The chemical problem at this site is to cover greasy patches while accommodating the charges among them. The target is a bacterial methylase involved in ubiquinone/menaquinone biosynthesis, and the site is mostly helical, mixing tryptophans, leucines and prolines with arginines and acidic side chains. The binder is a 70-residue minibinder that meets it mainly with four strands and their loops. All structures and outcomes here are in silico predictions of how the two proteins bind, not measurements.

Target sequence: MTDGNPDSTATAHSAHPQDEVAPEYDDTAIRFLEALWGEGFLSPGGPDEVRRVVADLDFSGKRVLDLGCGSGGITLFLAREYELAEIVGFDVEQPVVDLATERAAQQGLADRARFVRGAPGPLPFPAESFDIVFSKDALVHVADKEALFADIHRVLRPAGLFAASDWLTSHDGEPSEAMRVYLEAEGLSFGMASASRYEGAMKQAGFVNVRTVNRNAWYRGVAQLELERLKGPLYQPVAEAVGSDYVDKNITTWSAMQVVLDSGEHCPTHVFGMKP

Starting design: MTKSEKEIAKVAKDRLGIDNLTLEEIAEYKNEDASEQIFKVKNNDTGKEYDLTKVVDIEGDSMFNIFKLR

This is the structural model for those sequences.
Amino acid sequence: MTDGNPDSTATAHSAHPQDEVAPEYDDTAIRFLEALWGEGFLSPGGPDEVRRVVADLDFSGKRVLDLGCGSGGITLFLAREYELAEIVGFDVEQPVVDLATERAAQQGLADRARFVRGAPGPLPFPAESFDIVFSKDALVHVADKEALFADIHRVLRPAGLFAASDWLTSHDGEPSEAMRVYLEAEGLSFGMASASRYEGAMKQAGFVNVRTVNRNAWYRGVAQLELERLKGPLYQPVAEAVGSDYVDKNITTWSAMQVVLDSGEHCPTHVFGMKP
Amino acid sequence: MTKSEKEIAKVAKDRLGIDNLTLEEIAEYKNEDASEQIFKVKNNDTGKEYDLTKVVDIEGDSMFNIFKLR
Repeated sequence: MTDGNPDSTATAHSAHPQDEVAPEYDDTAIRFLEALWGEGFLSPGGPDEVRRVVADLDFSGKRVLDLGCGSGGITLFLAREYELAEIVGFDVEQPVVDLATERAAQQGLADRARFVRGAPGPLPFPAESFDIVFSKDALVHVADKEALFADIHRVLRPAGLFAASDWLTSHDGEPSEAMRVYLEAEGLSFGMASASRYEGAMKQAGFVNVRTVNRNAWYRGVAQLELERLKGPLYQPVAEAVGSDYVDKNITTWSAMQVVLDSGEHCPTHVFGMKP
Repeated sequence: MTKSEKEIAKVAKDRLGIDNLTLEEIAEYKNEDASEQIFKVKNNDTGKEYDLTKVVDIEGDSMFNIFKLR
């Protein structure tokens, strides 16, 4: 079996998981992405974009799920920044869960922030376990949005809130040639969908106050700066850490991504809803 | 200090716990939609150095990144 598995290369824009037993990719991918986006961050925007996603949420005394937590930077940031009762980071990738757990201990947050590894598919939590479900740049990997949002709705308490950022597409039709080139460079088996598809799936699951905010204009400019850093001042130190072939592959990926960001077909998007 | 330098110092304090620092802007990059300033920040208590960046996006909002490759 060839390892054409997208999980072995780490995605350019965030995501993790799907590869239940891909030991080597995880260290290299984590080092690369954290070099680009900062320790603990496997997606763009850092704490500042997280604050933007959660700006209208009240975390005080709340139980929170960080769905697709990666190496834990966002989970731990939320635990430090807000007076939440508990935050649980969930991911399918054992290496990032292990790293996040270690970082929680190092930061003295292990009593409020814990990390759970689980298989793809139904969440291993009882109904009505959380007041807030947060996710950033991880839900793109789930093709069945309807099942996904039904499960998120299930684990939320009544009056619970969902707030996320994710990688969406501008339409649900046939991808452009540029989008196909980008998806091939990512090596992703994709569940990318439009804002209309996300909103429909959320409404079908029973969410109310459903809305999306397109962030393409933000990331379109930022991604170009990321590409310039990879080609310029980050090239040599990152190549020394992970190998020049790995960096060159990601430069190709970011170059292809820039085309679809510039066209507007690739749409990082904030997504919100409430369980009545 | 400049406004951006004050912001970078605050990020270093808030996210890295660095109270005693020196900083220096080492690069700037700009495109039509965003700009980036890169600062070297030294923790004077430990001698450890970081690259911190300030990115101003198309909406005029600031983002800050921390790099630990040094």

Every substitution is in the binder. Each variant is built on the running best and compared with it, and its substitutions carry forward only if it comes out ahead.

I58R scores below the starting design. Binder Ile58 sits in a loop against target Ala217, and with arginine there the model finds no reliable placement for the binder. A long cation may be a poor match for a small nonpolar patch near target Arg220.

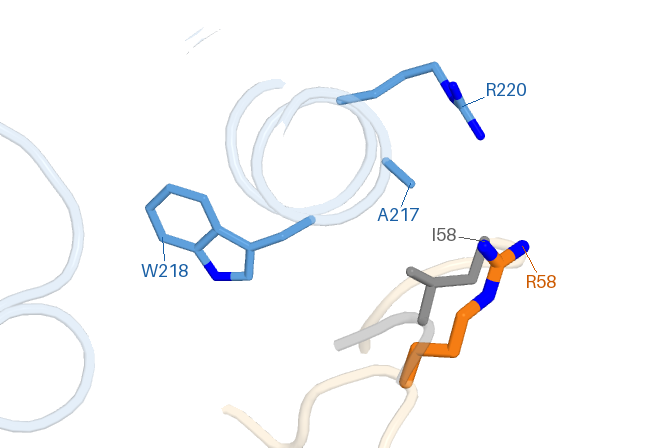
I58R beside target Ala217, Trp218 and Arg220, with the old side chain in gray, the new one in orange and target residues in blue. Dashes in these pictures mark polar contacts in a single prediction; the discussion ignores those that don't recur across predictions.

E36A/N65T outperforms the starting design in silico by a wide margin and becomes the running best. On the binder's second strand, Glu36 forms a salt bridge with target Arg229, whereas Ala36 rests on target Leu225. On the fourth strand, Asn65 only grazes target Trp37, but Thr65 lies against target Trp37 and Gly38 and hydrogen-bonds to Arg229. Binder Tyr29 and Ile38 also gain packing, while binder Lys68 loses a salt bridge. Threonine suits a strand and offers both a methyl and a hydroxyl, which may help, though the credit cannot be split between the two substitutions.

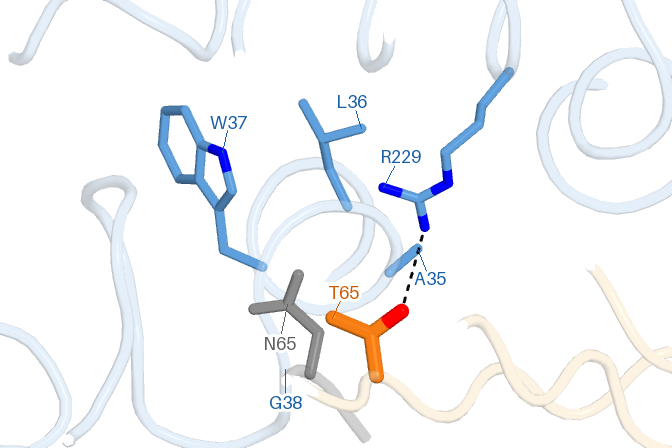
N65T with target Trp37, Gly38 and Arg229.

A36V/D57L/D61W scores far below the running best. Besides enlarging binder Ala36 against target Leu225, it removes two acids that pair with target Arg52: Asp57 on the third strand, which also hydrogen-bonds to target Trp218, and Asp61 on the fourth. No dependable complex emerges. Lost charge pairing and added bulk are both plausible causes.

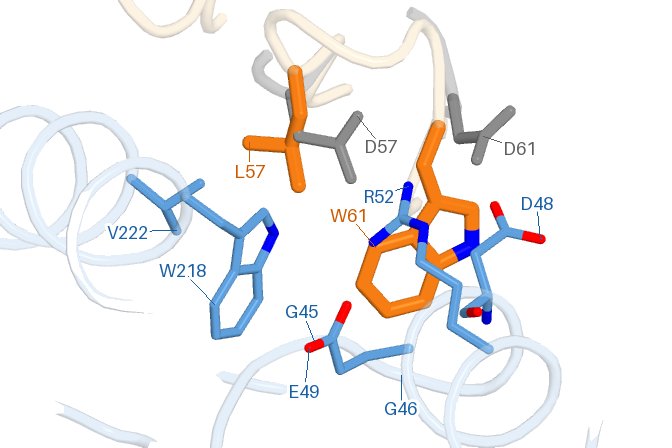
D57L and D61W laid onto the earlier design's pose, near target Asp48, Arg52 and Trp218.

With A27G/D33S/I38T, the design underperforms badly in silico. In the running best, binder Ala27 skims target Pro233, Asp33 reaches from a loop to pair with target Arg220, and Ile38 leans on target Arg229 and Pro233. The variant's binding mode is uncertain. It gives up a charge and nonpolar surface while putting a flexible glycine in a strand, and any of these could matter.

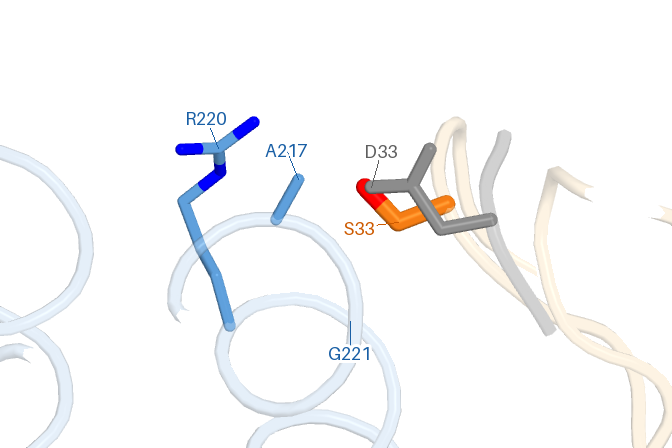
D33S with target Ala217, Arg220 and Gly221.

E59I also scores far lower. Binder Glu59, in the loop between the last two strands, lies against target Arg52 and forms a salt bridge with target Arg215. Isoleucine cannot balance either charge, and the model no longer settles on a pose. This lone substitution suggests that the arginine pair needs an acid here.

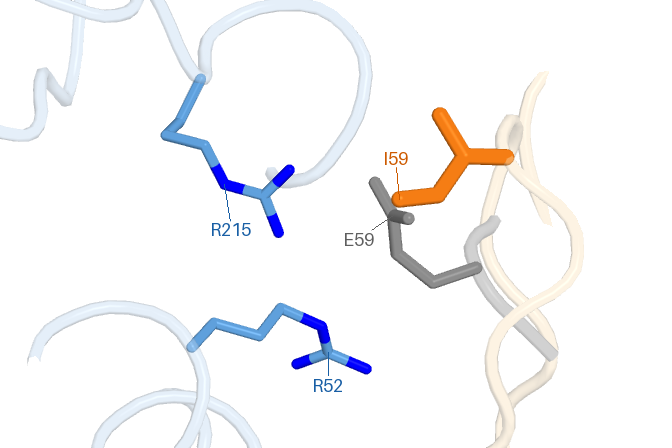
E59I with target Arg52 and Arg215.

D57V/E59D/F67M falls well below the running best. Binder Asp57 loses the carboxylate that engages target Arg52 and Trp218, and the acid at binder position 59 is shortened. On the fourth strand, flexible methionine replaces Phe67, whose ring covers target Ala35, Leu234, Pro237 and Val238. Without a trustworthy structure for the complex, no single substitution can be blamed.

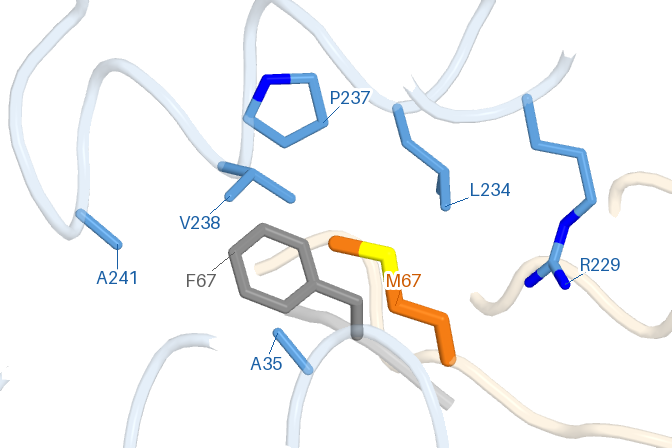
F67M among target Ala35, Leu234, Pro237 and Val238.

Y29K underperforms sharply in silico. Binder Tyr29, on the first strand, spans target Glu228 and Pro233. Lysine still touches Glu228 but forms no salt bridge with it and leaves the proline. Elsewhere, binder Ala34 loses contact with target Leu225, and binder Asp51 gains a salt bridge with target Arg229. Aromatic rings stack well on proline, so a flat face probably serves better here than a positive charge.

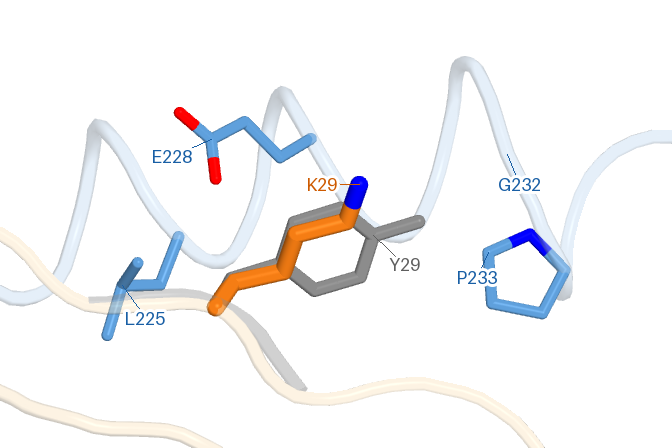
Y29K with target Glu228 and Pro233.

Y29W/S35M/L69I scores below the running best. Binder Trp29 keeps the tyrosine's contacts and adds target Arg229, while Met35, like the serine it replaces, hardly reaches target Leu225. Near the binder's C-terminus, Leu69 rests on target Pro237, but Ile69 has no stable partner. That loss may outweigh the larger ring's extra contact, although the three substitutions are not separated.

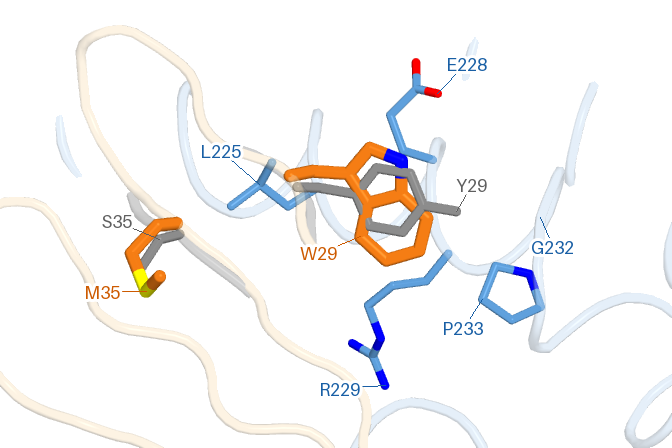
Y29W and S35M near target Leu225, Glu228, Arg229 and Pro233.

I38V outperforms the running best in silico and takes its place. Binder Ile38, on the second strand, touches target Arg229 and Pro233; valine keeps only the proline. Binder Tyr29 now reaches Arg229, and binder Asn31 gains a hydrogen bond to target Gln224. Removing one carbon may let these neighbors settle while preserving a nonpolar, strand-favoring side chain.

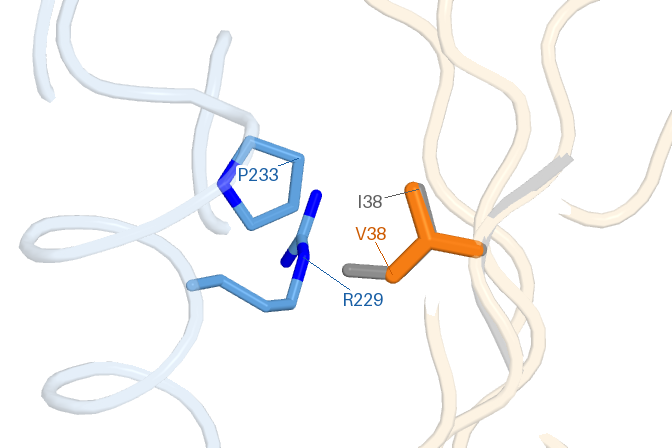
I38V with target Arg229 and Pro233.

A34V/I66N scores lower than the new running best. Binder Val34, on the second strand, meets target Gly221 and Leu225 just as alanine does, and position 66 on the fourth strand remains marginal with either residue. The larger differences lie elsewhere: binder Arg15 gains a salt bridge with target Asp48 but approaches the like charge of target Arg51, binder Tyr29 and Val38 leave target Pro233, and binder Thr53 stops packing on target Arg229. Valine may nudge the sheet out of position, but the asparagine could also contribute.

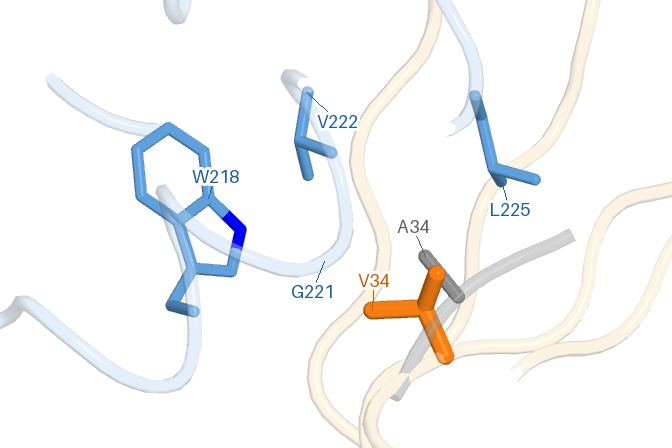
A34V with target Gly221, Val222 and Leu225.

D61I scores above the running best and is carried forward. Binder Asp61 pairs with target Arg52 but also sits close to the negative charge of target Asp48. Isoleucine packs against both residues with neither the salt bridge nor the repulsion. The trade is probably favorable because binder Asp57 and Glu59 already supply acids to Arg52.

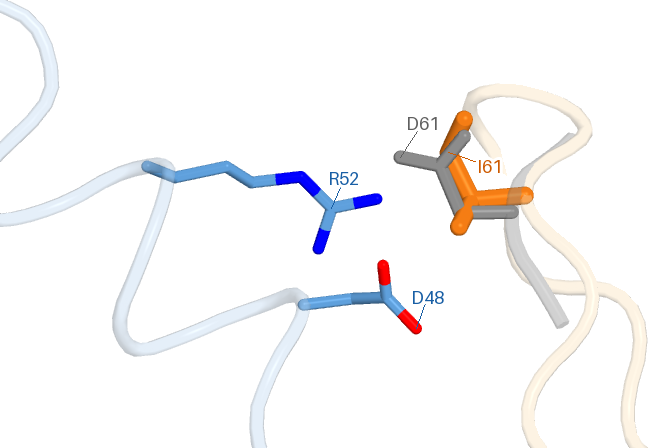
D61I with target Asp48 and Arg52.

For D57W, the result is far below the running best. The salt bridge from binder Asp57 to target Arg52 and its hydrogen bond to target Trp218 both rely on a carboxylate, and with the bulky indole the model cannot place the binder with confidence. All three nonpolar replacements at this position end this way, and this one stands alone, which points to a need for a small, charged side chain.

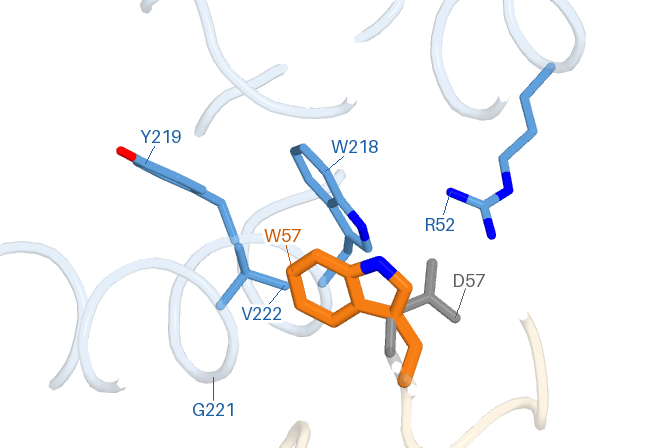
D57W laid onto the earlier design's pose, near target Arg52, Trp218 and Val222.

L69Y underperforms in silico. Tyrosine at this binder loop position still lies on target Pro237, as leucine does, but binder Asn31 loses its packing on target Gly221 and binder Asp51 on target Leu234. The local contacts do not explain the drop; a small shift of the whole binder is possible.

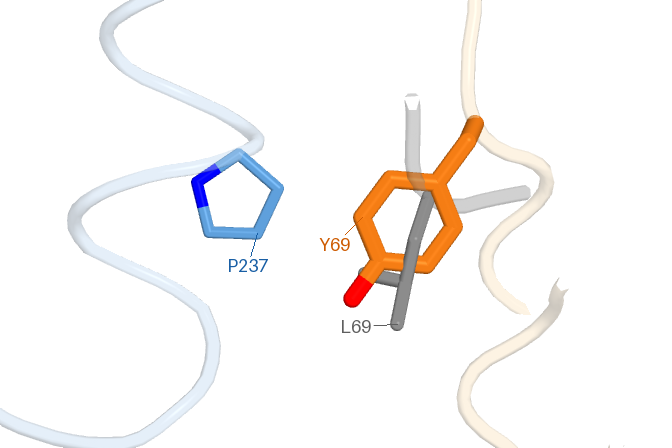
L69Y with target Pro237.

A34G scores far below the running best. The methyl of binder Ala34 fits against target Gly221 and Leu225, whereas glycine only brushes the leucine. Packing also disappears between binder Asn31 and target Gly221, and between binder Thr65 and target Trp37. Glycine likely leaves a gap and loosens the strand. Since the valine variant also loses ground, one methyl appears to be about the size that fits.

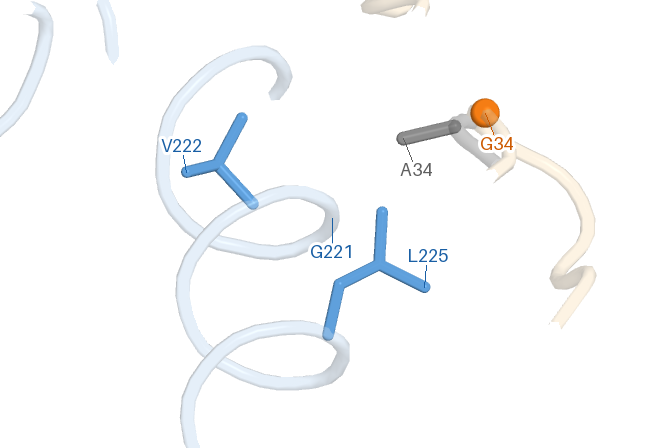
A34G with target Gly221, Val222 and Leu225.

D51L/E59D/F67Y outperforms the running best in silico, and all three substitutions are kept. On the binder's third strand, Asp51 pairs with target Arg229 and packs on target Leu234, while Leu51 only skirts target Pro233, Leu234 and Pro237. Binder Asp59 keeps salt bridges to target Arg52 and Arg215 and adds packing on Arg52. Binder Tyr67 still covers target Ala35, Pro237 and Val238 but no longer Leu234, and binder Thr53 loses its hydrogen bond to Arg229. These contacts do not clearly account for the gain. They do show that an aspartate at position 59 can be accommodated, so the earlier drop with D57V/E59D/F67M more likely comes from the other two substitutions.

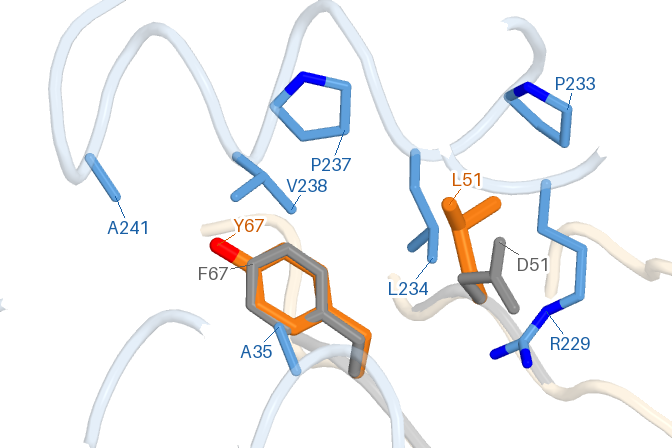
F67Y and D51L near target Ala35, Leu234, Pro237 and Val238.

This variant is the overall best. It carries E36A/I38V/D51L/E59D/D61I/N65T/F67Y, scores far above the starting design and has a confidently predicted interface.

Final design: MTKSEKEIAKVAKDRLGIDNLTLEEIAEYKNEDASAQVFKVKNNDTGKEYLLTKVVDIDGISMFTIYKLR

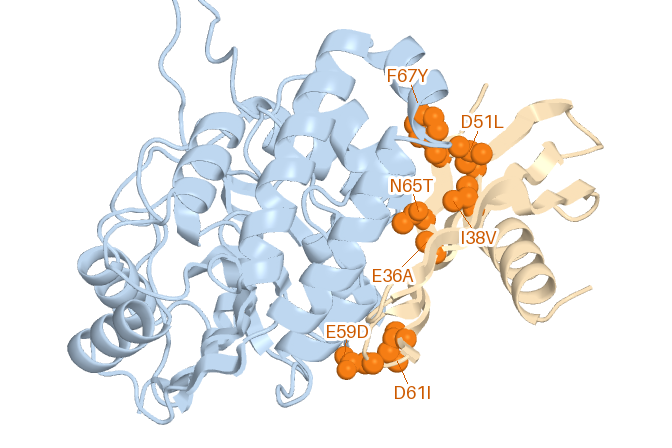
The final complex, with the target in pale blue, the binder in pale orange and side chains that differ from the start as orange spheres.

The predictions favor a binder that brings acids to the target's arginine pair and closely fitted nonpolar groups to the neighboring helices. Binder Asp57 and an acid at position 59 serve target Arg52, Trp218 and Arg215, and binder Asp33 pairs with target Arg220, though it is never tested alone. Isoleucine is preferred at binder position 61, where an acid would face target Asp48, and at position 58, against target Ala217. Alanines at binder positions 34 and 36 fit along target Gly221 and Leu225, while Thr65 links target Trp37 and Arg229. Binder Tyr29 and Val38 cover target Pro233, and an aromatic ring at position 67 joins Leu69 over target Pro237. The predictions argue against nonpolar residues at binder positions 57 and 59, positive charges at 29 and 58, glycine at 34, and tyrosine at 69.